Researcher: The target is a response regulator receiver from Runella: MTNELLLIDDDKFFIMMAKKMVAKCALHPSPLTFENGRLALDHLKEVYNTENVFILLLDINMPIMDGWGLLEGLKAFASPENTFVVMVTSSTDEADIKKAHQSPFVVDYLTKPLMSHTLNRLRDIPALHPFFLPKN

The starting nanobody, numbered sequentially like the target, is: QVQLQESGGGLVQAGGSLRLSCAASGSISSIFYMGWYRQAPGKEREFVAGIFSGGLTYYADSVKGRFTISRDNDTVYLQMNSLKPEDTAVYYCAADLTGEGGLGILKSYWGQGTQVTVSS

The predicted pose of the binder on its target:
């Protein structure tokens, strides 16, 4: 099985820390990073296929295209059975949480800062478990 | 609250077959995914096979061609053929459920496991 892990956030410091946390948890060997939703969506449109799996750690607030814009764009071509979004954001606003609940792609909602124990809980989601590296 | 109950485990000789079943019960919303996992002594739990509500299936490389996952309503099955001693493990059923209308953040459930022992 081939999979991609995408870190989508305009905050360079957060991306640096998230890459370190992904490595610390042995979650994925080579995550891709995008600074806004448009860049991530353009990448996905180019490489999307039903034989691969795409896991997105997605921030809400970004310039050019925000997290909601990316979720809407995915509807044009992606399936929630091989495209999984985990929201990773500073927002604790109930409206944002409810909005995430209405997306067929969103499987979890995590608040920043991203902690190793929180990230490791993604392994306990059955549908995601086969796509992560074994825990070390 | 949802409960998953595995059945069909047991002792079988190498080359034999077993069929595992897992029934979900309780406050069942929409089942997005059901899957089988196994854990041998001293090893981490590993993925075996999974099936999504739309019918898409995945198999671990070690079981492709030998195992078949299928689903009927709230019950998932694992047909295990050509069993090998290395298939010996506790087999766990798991499910991810969505909220209303098949939307929202997943709620995940794990079964208690059923023992499969393949003798040489």

Modeller: Every structure and effect on binding here comes from computation, not experiment.

Researcher: The binder's L106, in CDR3, rests against target V107 and pairs with its backbone. Does L106F improve predicted recognition of the target?

Modeller: No, predicted recognition is about the same. Phenylalanine keeps both interactions and also reaches target I125, to no evident benefit. The starting design remains the incumbent.

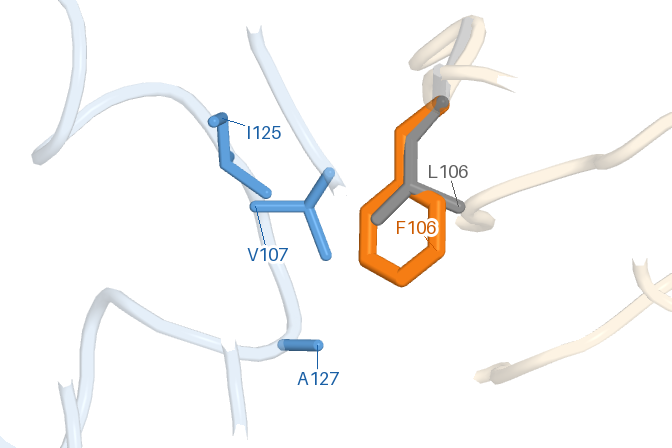
L106F beside target V107, I125 and A127, with the old side chain gray, the new one orange and target residues blue. Here and below, any dashes link polar atoms that lie close in one sampled model; only those that persist from model to model count as bonds in the text.

Researcher: G54, in CDR2, hydrogen-bonds through its backbone to target E81. Does G54K leave modelled binding unchanged?

Modeller: Yes, essentially. Lysine keeps that bond and lies against E81, and binder S53 gains a hydrogen bond to the same glutamate. These additions bring no net gain, so G54 stays.

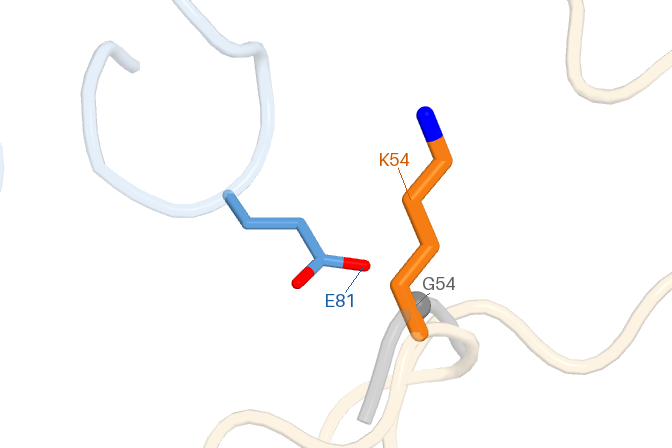
G54K with target E81.

Researcher: L56, also in CDR2, leans on target E81. Determine whether L56Y retains, exceeds or falls short of the incumbent's predicted binding.

Modeller: It falls far short. The variant has no reliable binding pose, so there are no new contacts to interpret. A bulky, rigid ring may fit this spot poorly.

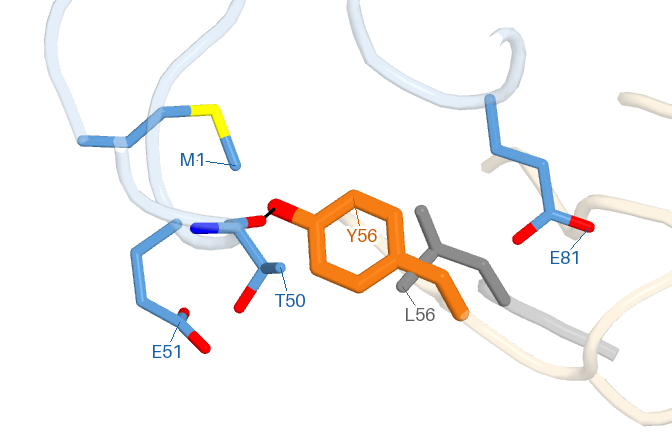
L56Y with target M1, T50, E51 and E81.

Researcher: Neighbouring G55 only grazes target E81. Is G55D expected to improve recognition?

Modeller: No, predicted recognition worsens. Aspartate makes no lasting target contact, and framework W110 loses its hydrogen bond to the backbone of target D124. Negative charge near E81 may be unwelcome, or the turn may need glycine's flexibility.

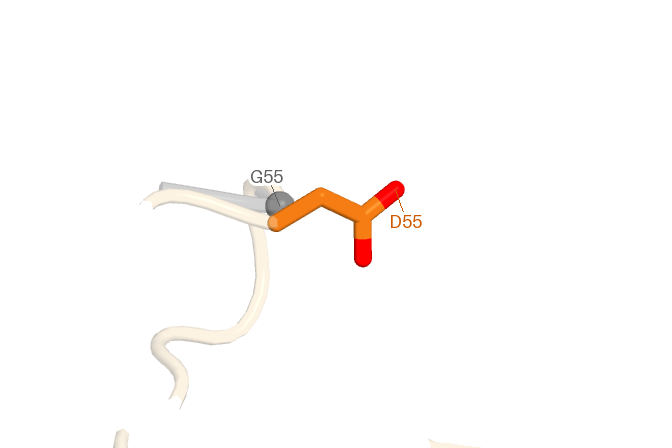
G55D, with no target residue near enough to draw.

Researcher: S108, in CDR3, sits against target P126. Does S108F leave computed binding unchanged?

Modeller: No, computed binding drops sharply, and no dependable pose emerges. Several binder residues already surround P126, so there is probably no room for a phenyl ring.

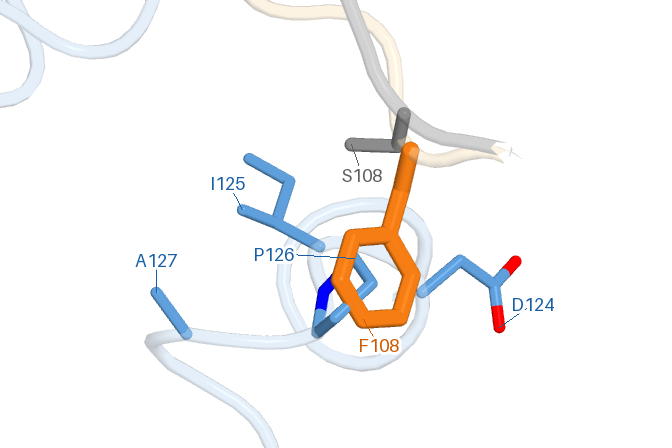
S108F laid onto the earlier design's pose, with target D124, I125, P126 and A127.

Researcher: Return to G54 and its backbone bond to target E81. Does G54S retain, exceed or fall short of the incumbent's predicted binding?

Modeller: It falls short. Serine keeps the backbone bond, and both it and binder S53 add hydrogen bonds to E81. The contacts don't explain the loss, and since lysine is tolerated, it is not simply a need for glycine.

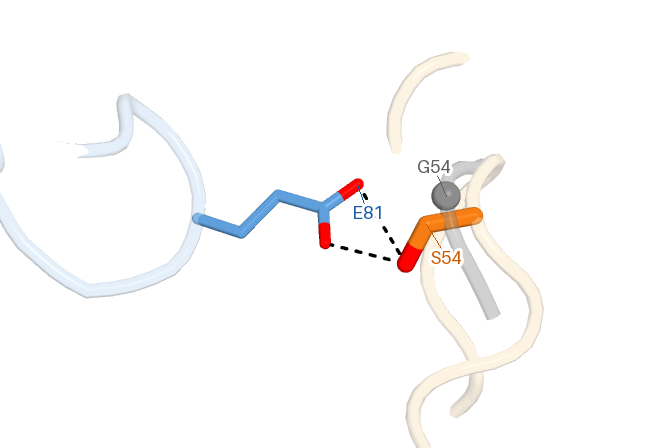
G54S with target E81.

Researcher: A94, at the base of CDR3, touches target P126. Does A94G improve modelled recognition?

Modeller: No, modelled recognition is unaffected. Glycine hardly reaches P126, which suggests that alanine's methyl group contributes little. The incumbent keeps A94.

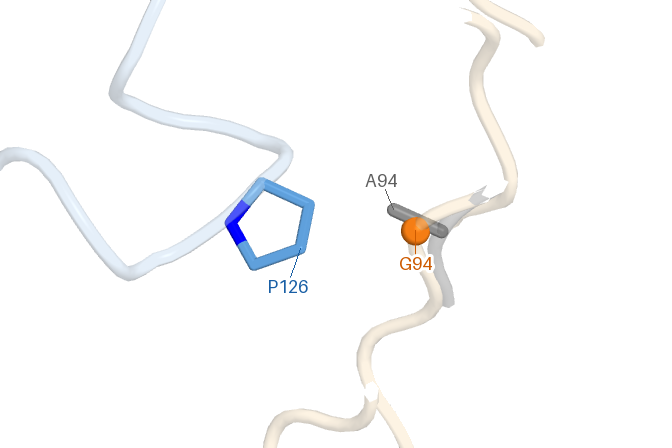
A94G with target P126.

Researcher: D96, in CDR3, contacts target P126 and hydrogen-bonds to the backbone of A127. Is binding predicted to stay unchanged with D96G?

Modeller: No, it is predicted to fall steeply, with no convincing pose. Glycine removes a carboxylate well suited to accepting a backbone hydrogen bond, and may also loosen the loop.

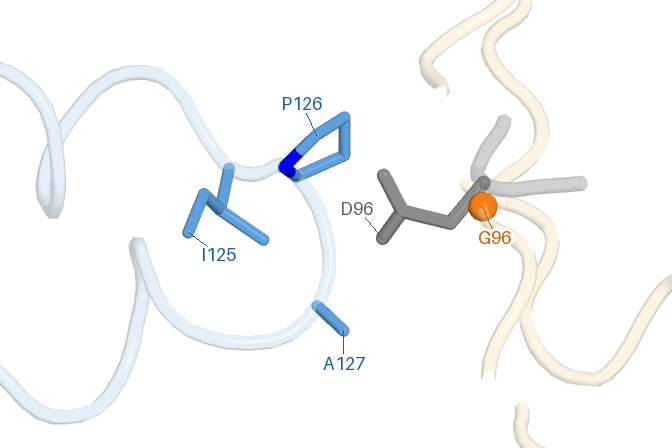
D96G with target I125, P126 and A127.

Researcher: G102, further along CDR3, has no stable contact with the target. Determine whether G102S retains, exceeds or falls short of the incumbent's computed binding.

Modeller: It exceeds it and becomes the incumbent. Serine touches and hydrogen-bonds to target H101, and the loop's backbone pairing rearranges. Binder L103 now pairs with target H101, G104 with target S103, and I105 with target V106. G104 and I105 give up their bonds to H101, and I105 its contact with V107. The predicted gain probably reflects the reseated loop as well as the serine itself.

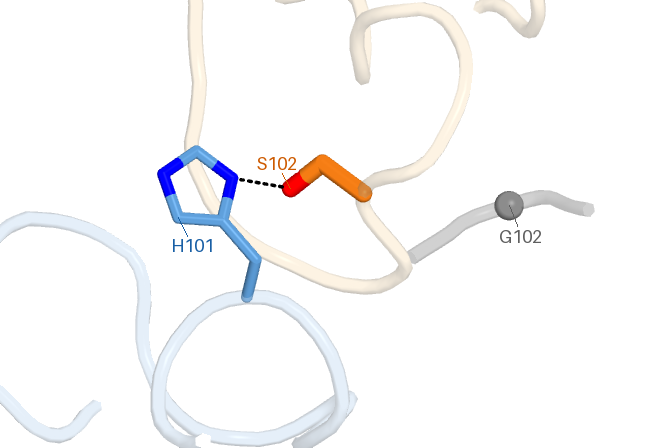
G102S with target H101, the old binder laid onto the new pose.

Researcher: Binder G104 now pairs with the backbone of target S103. Does G104P improve predicted recognition?

Modeller: Yes, predicted recognition improves, and G102S/G104P is the incumbent. Proline loses that pairing and only brushes target H101, while binder S102 stops packing against H101. Elsewhere, binder F32 shifts from target P80 and E81 to V107 and A127, and binder Y58 gains a hydrogen bond to E81's backbone. Proline may help by stiffening the loop in a shape that seats the whole binder better.

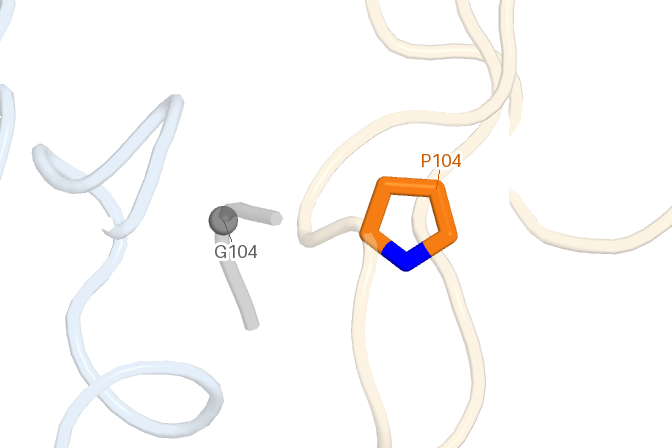
G104P, the old binder laid onto the new pose, with no target residue near enough to draw.

Researcher: Consider A94 again, against target P126. Does A94N leave expected binding unchanged?

Modeller: No, expected binding goes down a long way, and the pose becomes uncertain. Given that glycine is tolerated, the likely problem is fitting a larger, polar amide into a tight space beside the proline.

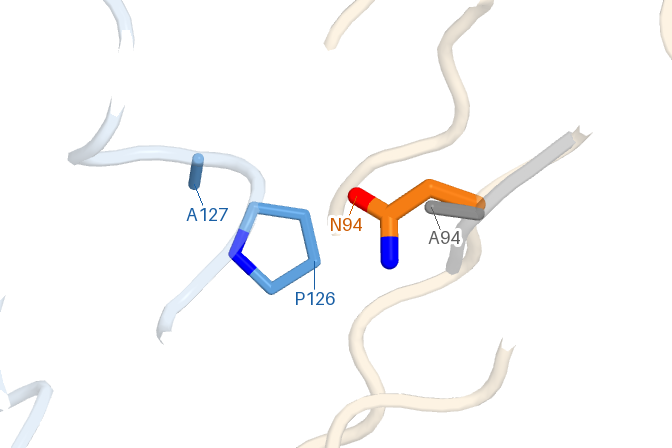
A94N laid onto the earlier design's pose, with target P126 and A127.

Researcher: Y33, in CDR1, lies against target P126 and A127. Does Y33R retain, exceed or fall short of the incumbent's modelled binding?

Modeller: It falls well below it, without a trustworthy pose. An aromatic face suits these small nonpolar residues, and a flexible, charged arginine is probably a poor substitute.

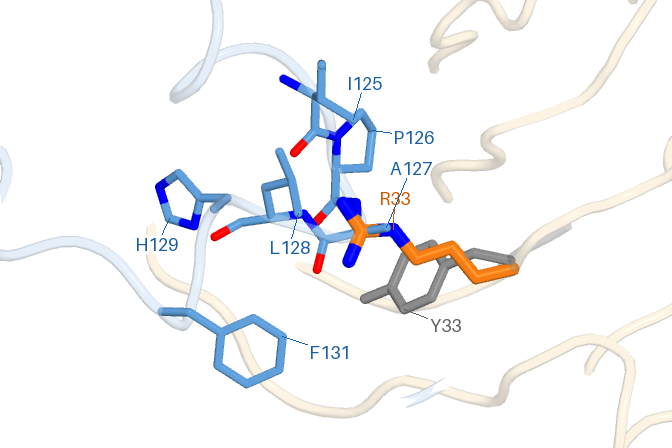
Y33R laid onto the earlier design's pose, with target I125 through H129 and F131.

Researcher: E100, in CDR3, makes only glancing contact with target H101. Does E100R improve computed recognition?

Modeller: No, computed recognition hardly moves. Arginine also just skims H101, so charge seems to matter little at this peripheral position. E100 stays.

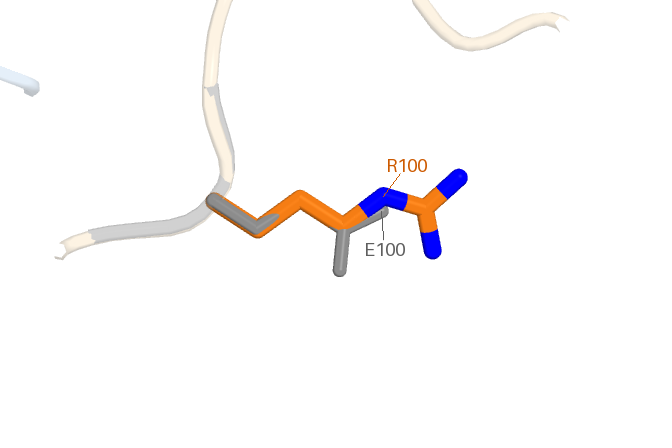
E100R, with no target residue near enough to draw.

Researcher: In the incumbent, L56 rests on target E81 and bonds to it through its own backbone. Does L56R leave predicted binding unchanged?

Modeller: No, predicted binding goes up, making G102S/G104P/L56R the incumbent. Arginine keeps both interactions and adds a hydrogen bond to the backbone of target T50. Its flexible reach and positive charge plausibly suit the surroundings of a glutamate, although no salt bridge appears.

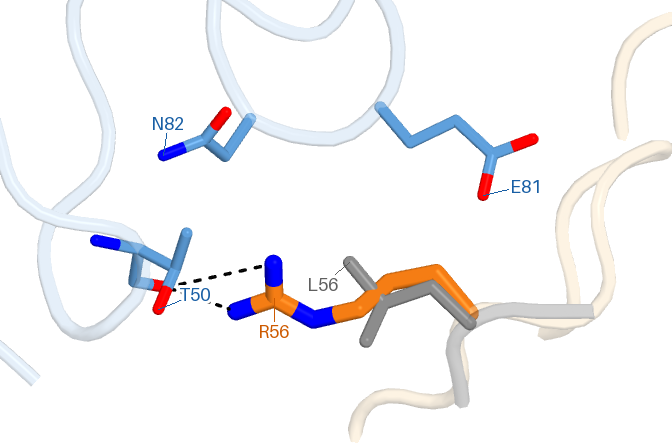
L56R with target T50, E81 and N82.

Researcher: I105, in CDR3, nestles among target H101, V106, V107, D108 and Y109. Determine whether I105T retains, exceeds or falls short of the incumbent's expected binding.

Modeller: It falls short by a wide margin. Threonine hydrogen-bonds to D108 but loses isoleucine's packing. Binder F32 leaves V107, binder L103 leaves Y109, and a backbone bond to H101 is lost at binder S102 and gained at G99. Isoleucine looks like a hydrophobic anchor that a polar contact cannot replace.

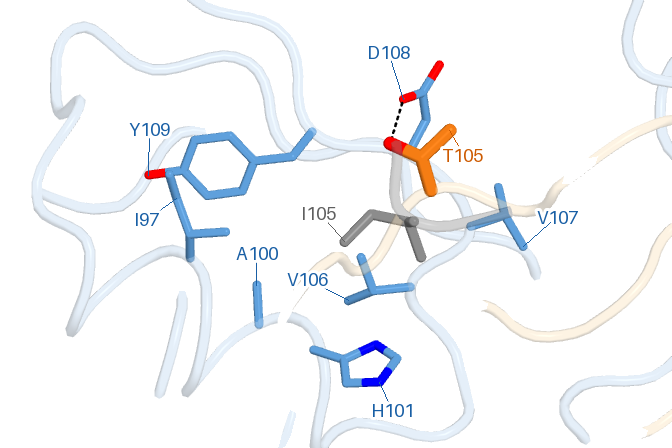
I105T with target I97, A100, H101 and V106 through Y109.

Researcher: R56 bonds to target T50's backbone, and both touches and bonds to E81. Does R56Y improve predicted recognition?

Modeller: No, predicted recognition is much worse. Tyrosine makes the same set of contacts, so they don't account for the drop. Lost charge can't be the whole reason either, because tyrosine also fares badly against neutral leucine. The ring itself may be the difficulty.

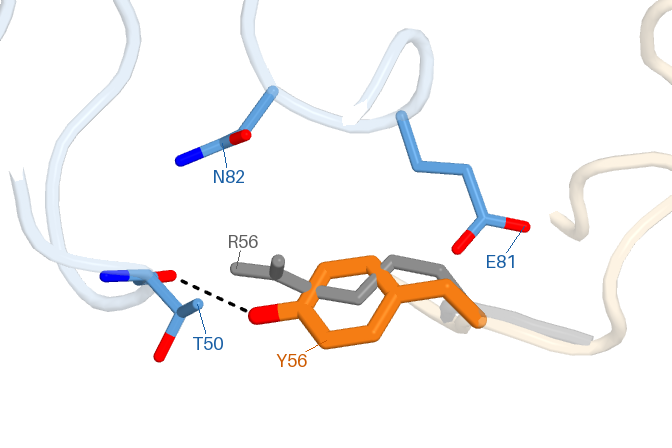
R56Y with target T50, E81 and N82.

Researcher: F52, in CDR2, sits against target E81, F84 and A127. Does F52Y leave modelled binding unchanged?

Modeller: No, modelled binding goes down. Tyrosine keeps those contacts, reaches target F131 and hydrogen-bonds to A127's backbone. Binder G55 gains a backbone bond to E81, while binder G101 loses one to target H101. The contacts give no clear explanation, though burying a hydroxyl may cost more than its bond returns.

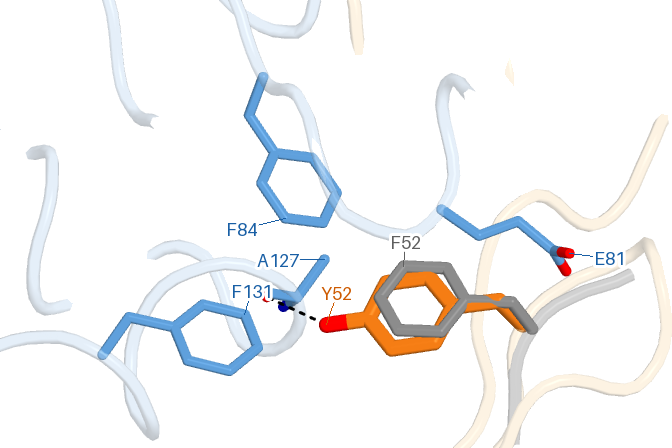
F52Y with target E81, F84, A127 and F131.

Researcher: Starting from that same phenylalanine and its three partners, does F52S retain, exceed or fall short of the incumbent's computed binding?

Modeller: It falls far short and yields no credible pose. Serine probably leaves the nonpolar surface of target F84 and A127 uncovered. Together with the tyrosine result, this suggests a preference for a large side chain without a polar tip.

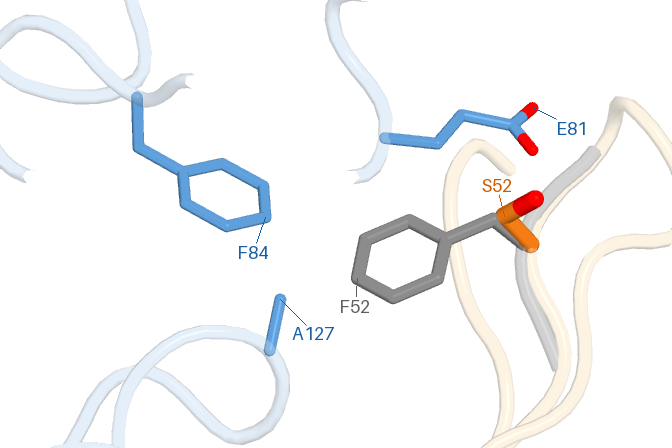
F52S laid onto the earlier design's pose, with target E81, F84 and A127.

Researcher: Which design comes out best overall?

Modeller: L56R/G102S/G104P, which has a confidently modelled interface and is predicted to bind far better than the start: QVQLQESGGGLVQAGGSLRLSCAASGSISSIFYMGWYRQAPGKEREFVAGIFSGGRTYYADSVKGRFTISRDNDTVYLQMNSLKPEDTAVYYCAADLTGEGSLPILKSYWGQGTQVTVSS

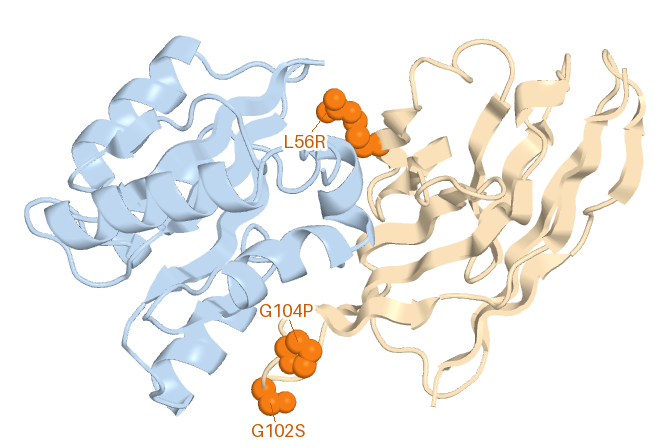
The final complex, with the target pale blue, the binder pale orange and the side chains changed from the start as orange spheres.

Researcher: What does this target want from a binder?

Modeller: The predictions favor a close fit around target P126 and A127, with aromatic Y33, the hydrogen-bonding D96, and small residues at binder positions 94 and 108. Framework Y37, F47 and W110 also contact this part of the target, though their importance is untested. They favor phenylalanine at binder position 52 against target F84, and a flexible arginine at 56 beside target T50 and E81. In CDR3, they favor hydrophobic I105 against target V106 through Y109, with S102 and P104 apparently shaping the loop near target H101.

They disfavor added bulk at binder positions 94 and 108, arginine at 33, glycine at 96, serine at 54, aspartate at 55, tyrosine at 56, and polar replacements for F52 or I105. Extra hydrogen bonds alone are a poor guide, since several variants gain them and are still predicted to bind less well.